# A helical minibinder against an HPt domain

The target, an HPt domain-containing protein from an unclassified Picosynechococcus: MFDDSRLAAEISLDDLMEIVSDDVEVLKDVLKSFLEDAPKLLQEMQNGLLSQDLETIERNAHTLKSNSRLFRAKIFAEQCQALEDNARQSNWSSVTVQVPKLCQNFQVIARVLTAKLEQL

The starting binder, 77 residues long: QRRRISAASKAELLKFLRSILRRKLRRIFAEEFEEDAGPDKKGPDEFSDDEVEDLADYYMSEALRFLMSVLERRLAA

The two are predicted to dock like this:
């Protein structure tokens, strides 16, 4: 959504491959697990908007930020950080805008990771 | 090599794997943090080695938990 090319261009599996000691099957399982887990975190954030649950939004943004760094998704992780900070500060005007934007930007991340997974 | 079956042996293997993953993550997150320093943030020269390791530990705790959950699932299969 916002500058999809920049979000996509930084994605790399190099750090993760080093972490898993070049075990491609473990790498595949990490990618599959992230692609399964991250949408759940995002759905819980969307539910948090409806229920005014800033704690869930803050916690899930923090988790998604940390996990996204495994794939060098720095721009996406910075967006997660900003959402985490605004949720912690009860900045509803920002949070209500940021959660949908993060969901949209995650679709770019997911497409790139899915393509990389298929190439393994 | 045979998969370990007992819960105690599995727990000891997971503890060992966790220590290995923690060390690898500490290096990688420390390096990424240093590269991400912006104009208004501390540069790499402004952090001591201990501060870099502490910040990496803070950022990596969720990533470590995530990776351990993947490994635990693989050992159960």

The site is mostly helical. The target offers a hydrophobic surface made of Ile19, Val26, Val30, Phe34 and Leu70, bordered by acidic Asp15, Glu18 and Asp29, polar His62, Thr63 and Ser66, and basic Arg69 and Lys74. The binder lays two helices across it.

Every structure and binding outcome here is computed, not measured. Each step makes one or two substitutions in the template, meaning the best design so far.

## Along binder helix 2

With the starting design as the baseline, Leu71Ile plus Arg74Met lowers predicted affinity. In the template, Leu71 only grazes target Val26, while Arg74 lies against that valine and forms a salt bridge with target Asp29. The variant cannot be placed reliably. Methionine has no charge to offer the aspartate, a plausible cost, but the two substitutions cannot be separated.

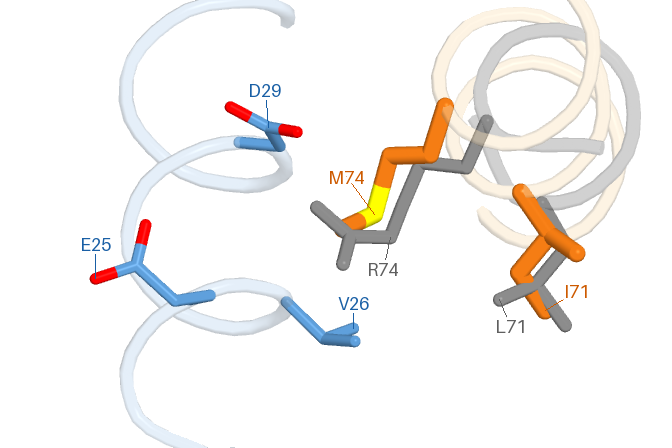
Leu71Ile and Arg74Met near target Glu25, Val26 and Asp29, with old side chains gray, new ones orange and target residues blue. These views use one predicted model apiece and draw its polar contacts as dashes; only those that persist from model to model count as bonds in the text.

In the Glu62Thr mutant, predicted binding is roughly preserved. The glutamate packs against target His62, Thr63 and Ser66 and hydrogen-bonds to Thr63. Threonine still packs against the last two and hydrogen-bonds to His62 instead, while binder Leu21 and Arg74 pick up contacts with target Ile19 and Glu25, respectively. It looks like an even trade, and the template stays.

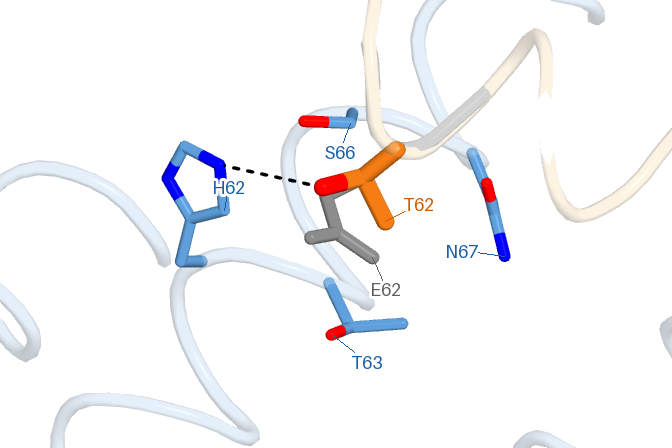
Glu62Thr beside target His62, Thr63, Ser66 and Asn67.

## Binder helix 1 over target Ile19 and Leu70

Introducing Ile28Asn into the binder lowers its predicted affinity. Ile28, on helix 1, rests on target Asp15 and Ile19. Asparagine is similar in size but polar, so probably a poor partner for the target isoleucine, and no dependable pose emerges.

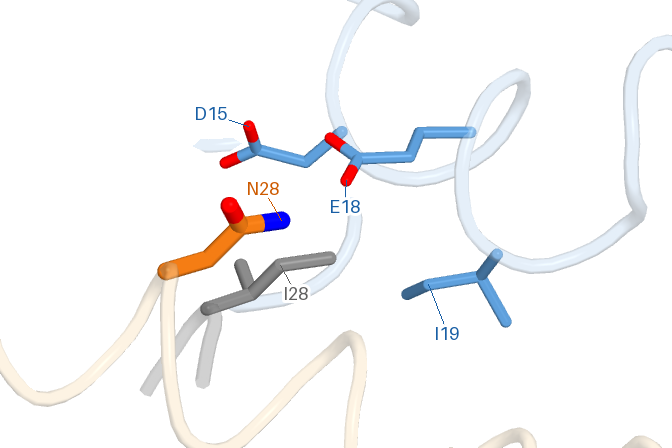
Ile28Asn overlaid on the template's pose, near target Asp15, Glu18 and Ile19.

Against the same template, Ile28Ser also reduces predicted affinity. Again the placement is uncertain. Serine is both smaller and more polar than isoleucine, consistent with a need for hydrocarbon bulk over target Ile19.

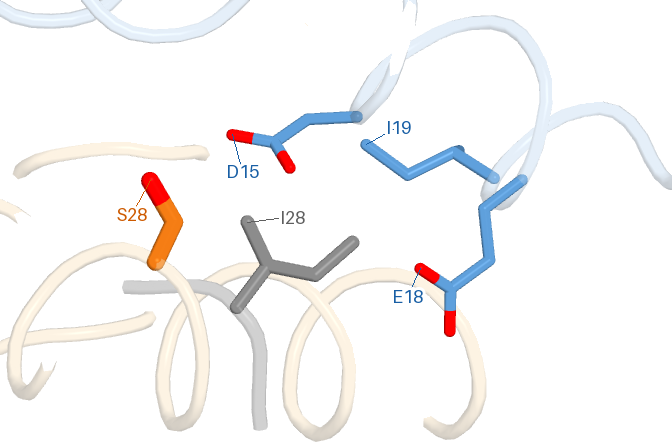
Ile28Ser overlaid on the template's pose, near target Asp15, Glu18 and Ile19.

In the double mutant Ile28Ala and Ala63Gly, predicted binding is greatly diminished. Alanine shortens the side chain facing target Ile19, and glycine removes the helix 2 methyl group that touches target Leu70. Either could contribute, and the model settles on no convincing complex.

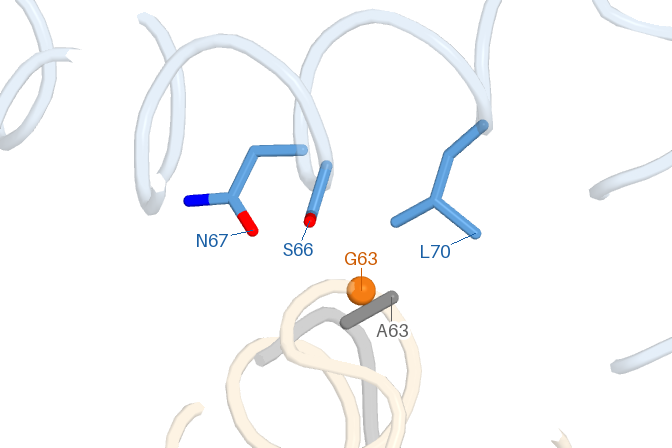
Ala63Gly, one of the pair, beside target Ser66, Asn67 and Leu70.

Putting Lys24Ile into the binder weakens predicted binding. Lys24 does two jobs: it packs on target Ile19, and it hydrogen-bonds to target Ser21 and the backbone of Glu18. The variant's pose is unresolved, but an isoleucine side chain could do only the packing.

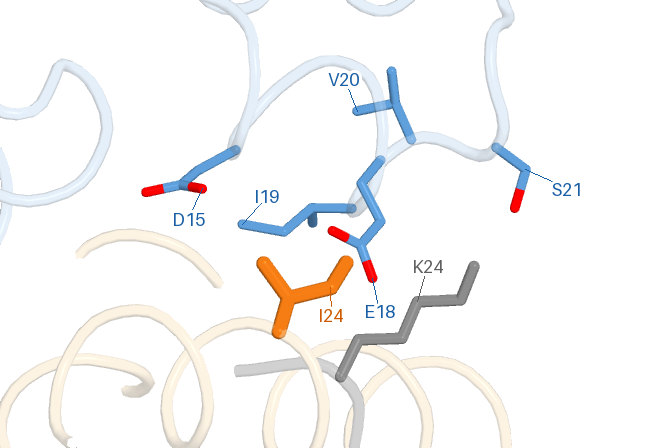
Lys24Ile overlaid on the template's pose, near target Glu18, Ile19 and Ser21.

Relative to the template, Phe29Ala sharply lowers predicted affinity. The ring lies against target Arg69 and Leu70, and without it there is no trustworthy docking. A methyl group presumably leaves much of that surface uncovered.

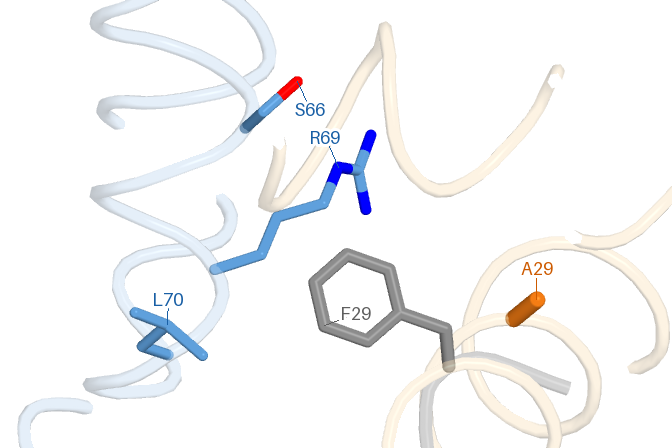
Phe29Ala overlaid on the template's pose, near target Ser66, Arg69 and Leu70.

## Around target Ser66 and Arg69

In the Glu62Pro mutant, predicted binding is enhanced, and this becomes the template. Proline keeps the packing on target His62, Thr63 and Ser66 but gives up the hydrogen bond. Binder Lys24 gains a hydrogen bond to the backbone of target Ile19, Ala63 meets target Ser66, and Asp36 loses its salt bridge to target Lys74. Removing the charge seems insufficient as an explanation, since threonine does that too. The rigid ring may seat the helix differently, though the contacts do not settle this.

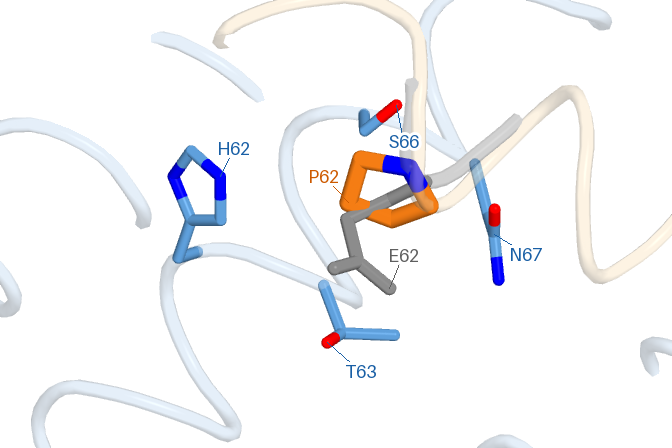
Glu62Pro beside target His62, Thr63, Ser66 and Asn67.

Introducing Glu32Gln raises predicted affinity further, and it too is carried forward. In the template, Glu32 simply packs on target Arg69. Glutamine keeps that contact and adds hydrogen bonds to target Asp15 and the Arg69 backbone, although binder Ala63 slips off target Ser66. The likely advantage is that an amide can donate hydrogen bonds, whereas a carboxylate cannot and would repel the nearby aspartate.

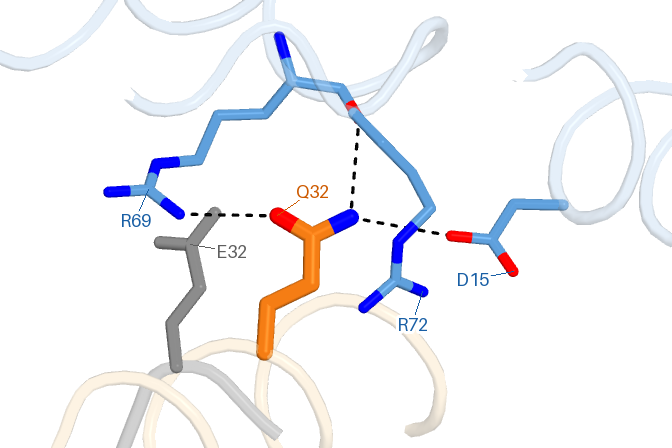
Glu32Gln, with the old binder overlaid on the new pose, near target Asp15, Arg69 and Arg72.

With this new baseline, Ala63Asp lowers predicted affinity severely. Ala63 sits close against the target, packing on Leu70 and making backbone-mediated hydrogen bonds with Ser66 and Asn67. The variant has no reliable pose; I suspect a larger, charged group is hard to bury against that leucine.

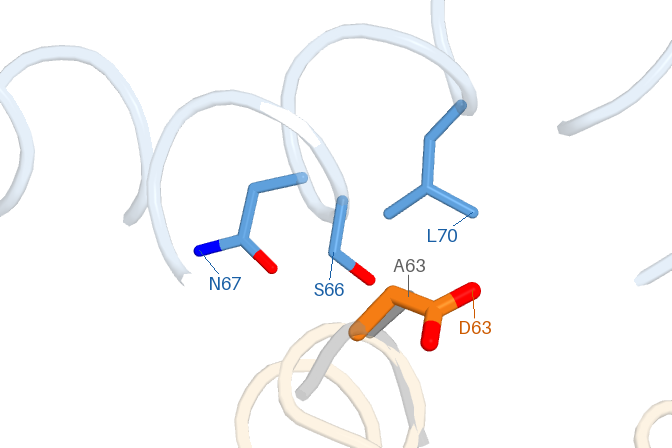
Ala63Asp beside target Ser66, Asn67 and Leu70.

## The surfaces around target Ile19 and Val30

In the Leu21Tyr mutant, predicted binding is much diminished. Binder Leu21 only brushes target Ile19, so its contacts do not explain why the complex becomes uncertain. The bulkier ring might disturb the binder's own packing.

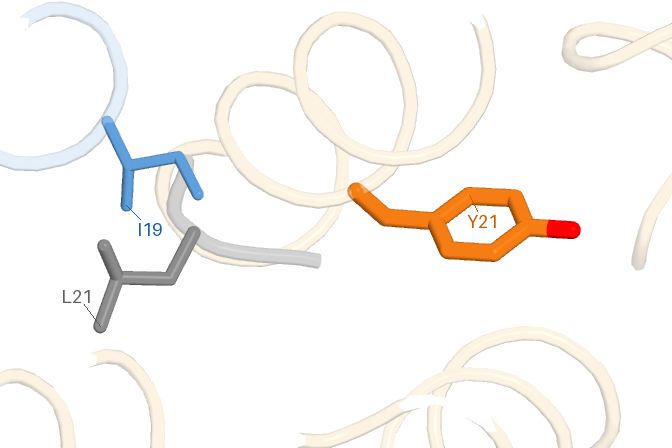
Leu21Tyr overlaid on the template's pose, near target Ile19.

Introducing Ile28Thr together with Val70Ile greatly lowers predicted affinity. Threonine keeps isoleucine's branching but offers less hydrocarbon to target Ile19, while the second substitution enlarges a side chain already resting on target Asp29 and Val30. With no credible pose and two changes, the loss cannot be apportioned.

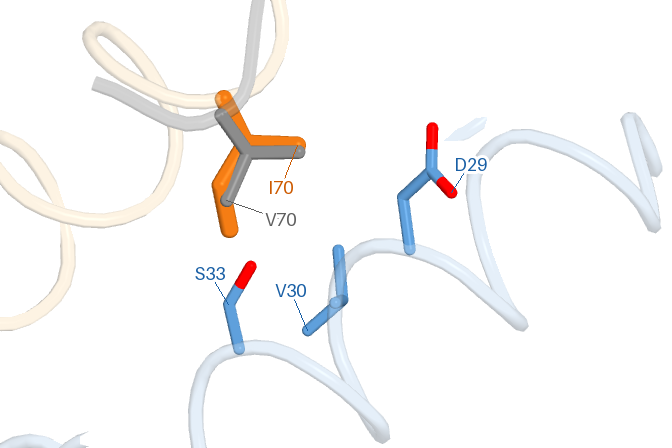
Val70Ile, one of the pair, beside target Asp29, Val30 and Ser33.

Measured against the template's prediction, Arg27Leu brings a large drop in expected affinity. Arg27 forms a salt bridge with target Glu18, which leucine cannot do, and the variant finds no well-defined placement. That ion pair probably helps hold helix 1 on the acidic rim.

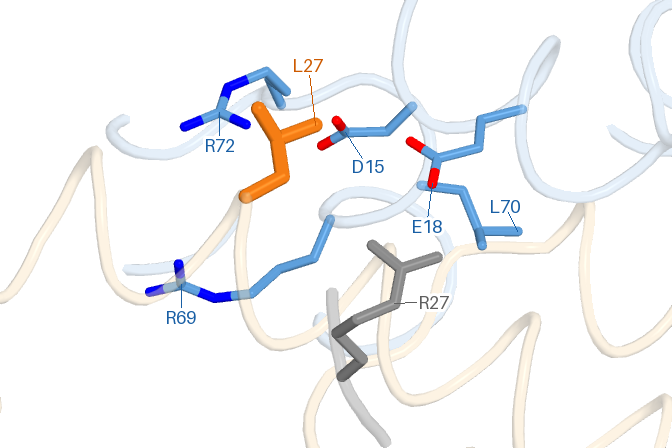
Arg27Leu overlaid on the template's pose, with target Asp15, Glu18 and Arg69.

In the double mutant Phe66Leu and Leu71Tyr, predicted binding is enhanced, and both enter the template. Phe66 spans target Val30, Ser33, Phe34, Asn67 and Leu70; leucine keeps only Ser33 and Asn67. Tyr71, however, packs on target Val26, which Leu71 hardly reaches. Elsewhere, binder Ile28 gains target Glu18, Phe33 meets target Arg69, and Tyr58 makes a backbone-mediated hydrogen bond with target His62, while Leu67 leaves target Leu70. This suggests a modest reseating of the binder, but neither substitution can be credited alone.

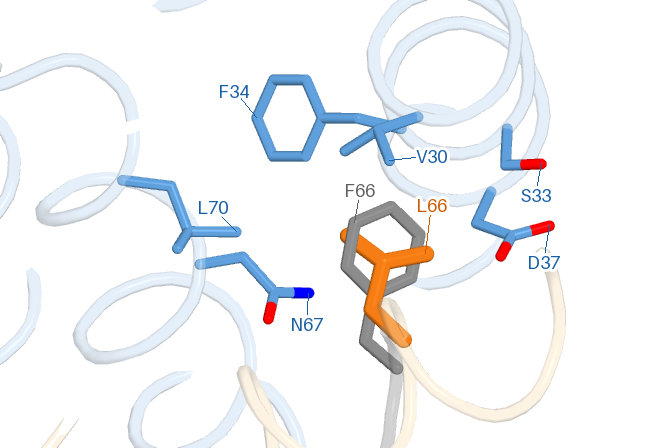
Phe66Leu, one of the pair, among target Val30, Ser33, Phe34, Asn67 and Leu70.

Placing Lys24Asn in this template markedly lowers predicted affinity. The lysine packs on target Ile19 and hydrogen-bonds to target Ser21 and the backbones of Glu18 and Ile19. No firm pose is found for asparagine, which can donate hydrogen bonds but is short and neutral. Together with the isoleucine result, this argues for a long side chain with a charged tip.

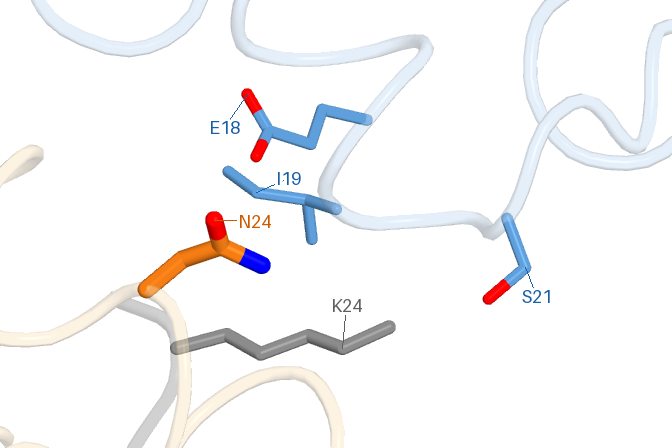
Lys24Asn beside target Glu18, Ile19 and Ser21.

With the same baseline, Ile28Ser plus Ser61Gln reduces predicted affinity by a wide margin. Ile28 packs on target Asp15, Glu18 and Ile19, and Ser61 just skims target Ser66; neither replacement keeps a consistent contact. Binder Ile20 now touches target Ile19, and Lys24 abandons its hydrogen bonds for a salt bridge with target Asp15, as though helix 1 has slid. Ile28Ser is unfavorable alone in the starting design, so it probably contributes, but the glutamine's share is unknown.

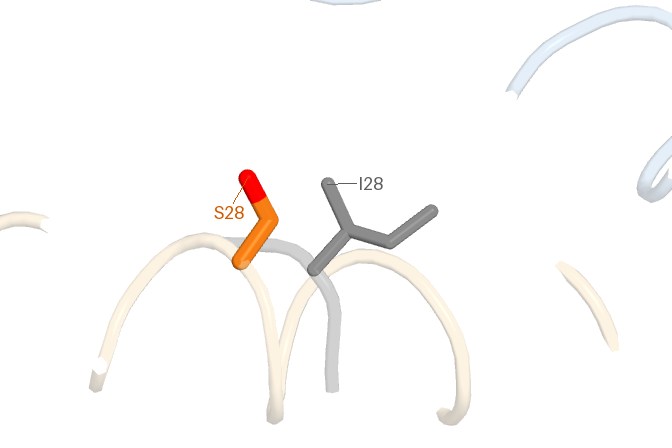
Ile28Ser, with the old binder overlaid on the new pose and no target residue near enough to draw.

## Between target Ser66 and Leu70

In the single mutant Ala63Gly, predicted binding is strongly diminished. Ala63 here packs on target Ser66 and Leu70, alongside its backbone-mediated hydrogen bonds. Glycine removes the methyl group and tends to loosen a helix, and the pose becomes indeterminate. Since aspartate also fares badly, the position seems to need something small and nonpolar that supports the helix.

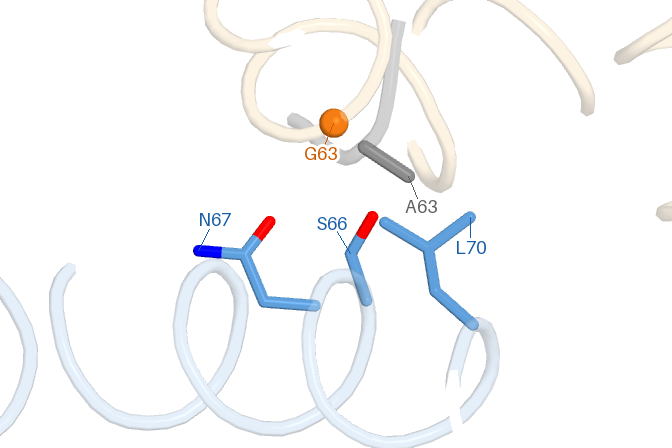
Ala63Gly beside target Ser66, Asn67 and Leu70.

## The whole interface

The best design carries Glu32Gln, Glu62Pro, Phe66Leu and Leu71Tyr. Its interface is modelled with confidence, and its predicted binding is far better than that of the start.

Its sequence: QRRRISAASKAELLKFLRSILRRKLRRIFAEQFEEDAGPDKKGPDEFSDDEVEDLADYYMSPALRLLMSVYERRLAA

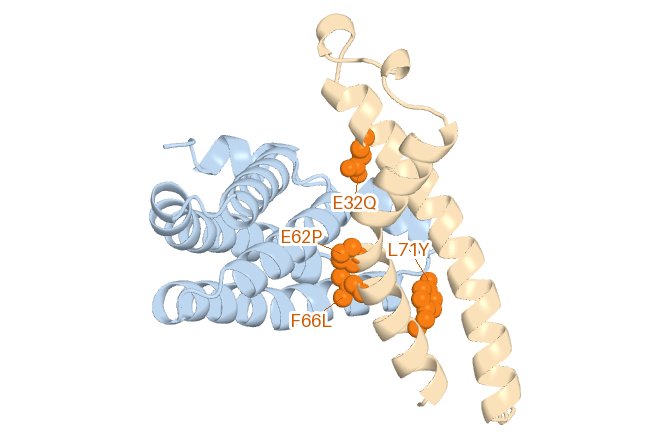
The final complex, with the target pale blue, the binder pale orange and the side chains that differ from the start as orange spheres.

On binder helix 1, the predictions favor a bulky hydrophobe at 28 over target Ile19 and an aromatic ring at 29 against target Arg69. Beside these, they favor lysine at 24 to reach the target backbone and Ser21, arginine at 27 to pair with target Glu18, and a neutral amide at 32 linking target Asp15 and Arg69.

On helix 2, they favor proline at 62 and alanine at 63, close against target Ser66, and the combination of leucine at 66 with tyrosine at 71, the latter on target Val26. Val70 on target Val30 and Arg74 paired with target Asp29 persist, though neither is tested alone.

The predictions disfavor small or polar residues at binder position 28, trimming the ring at 29, replacing the basic side chains at 24 and 27 with neutral ones, glycine or an acid at 63, and tyrosine at 21.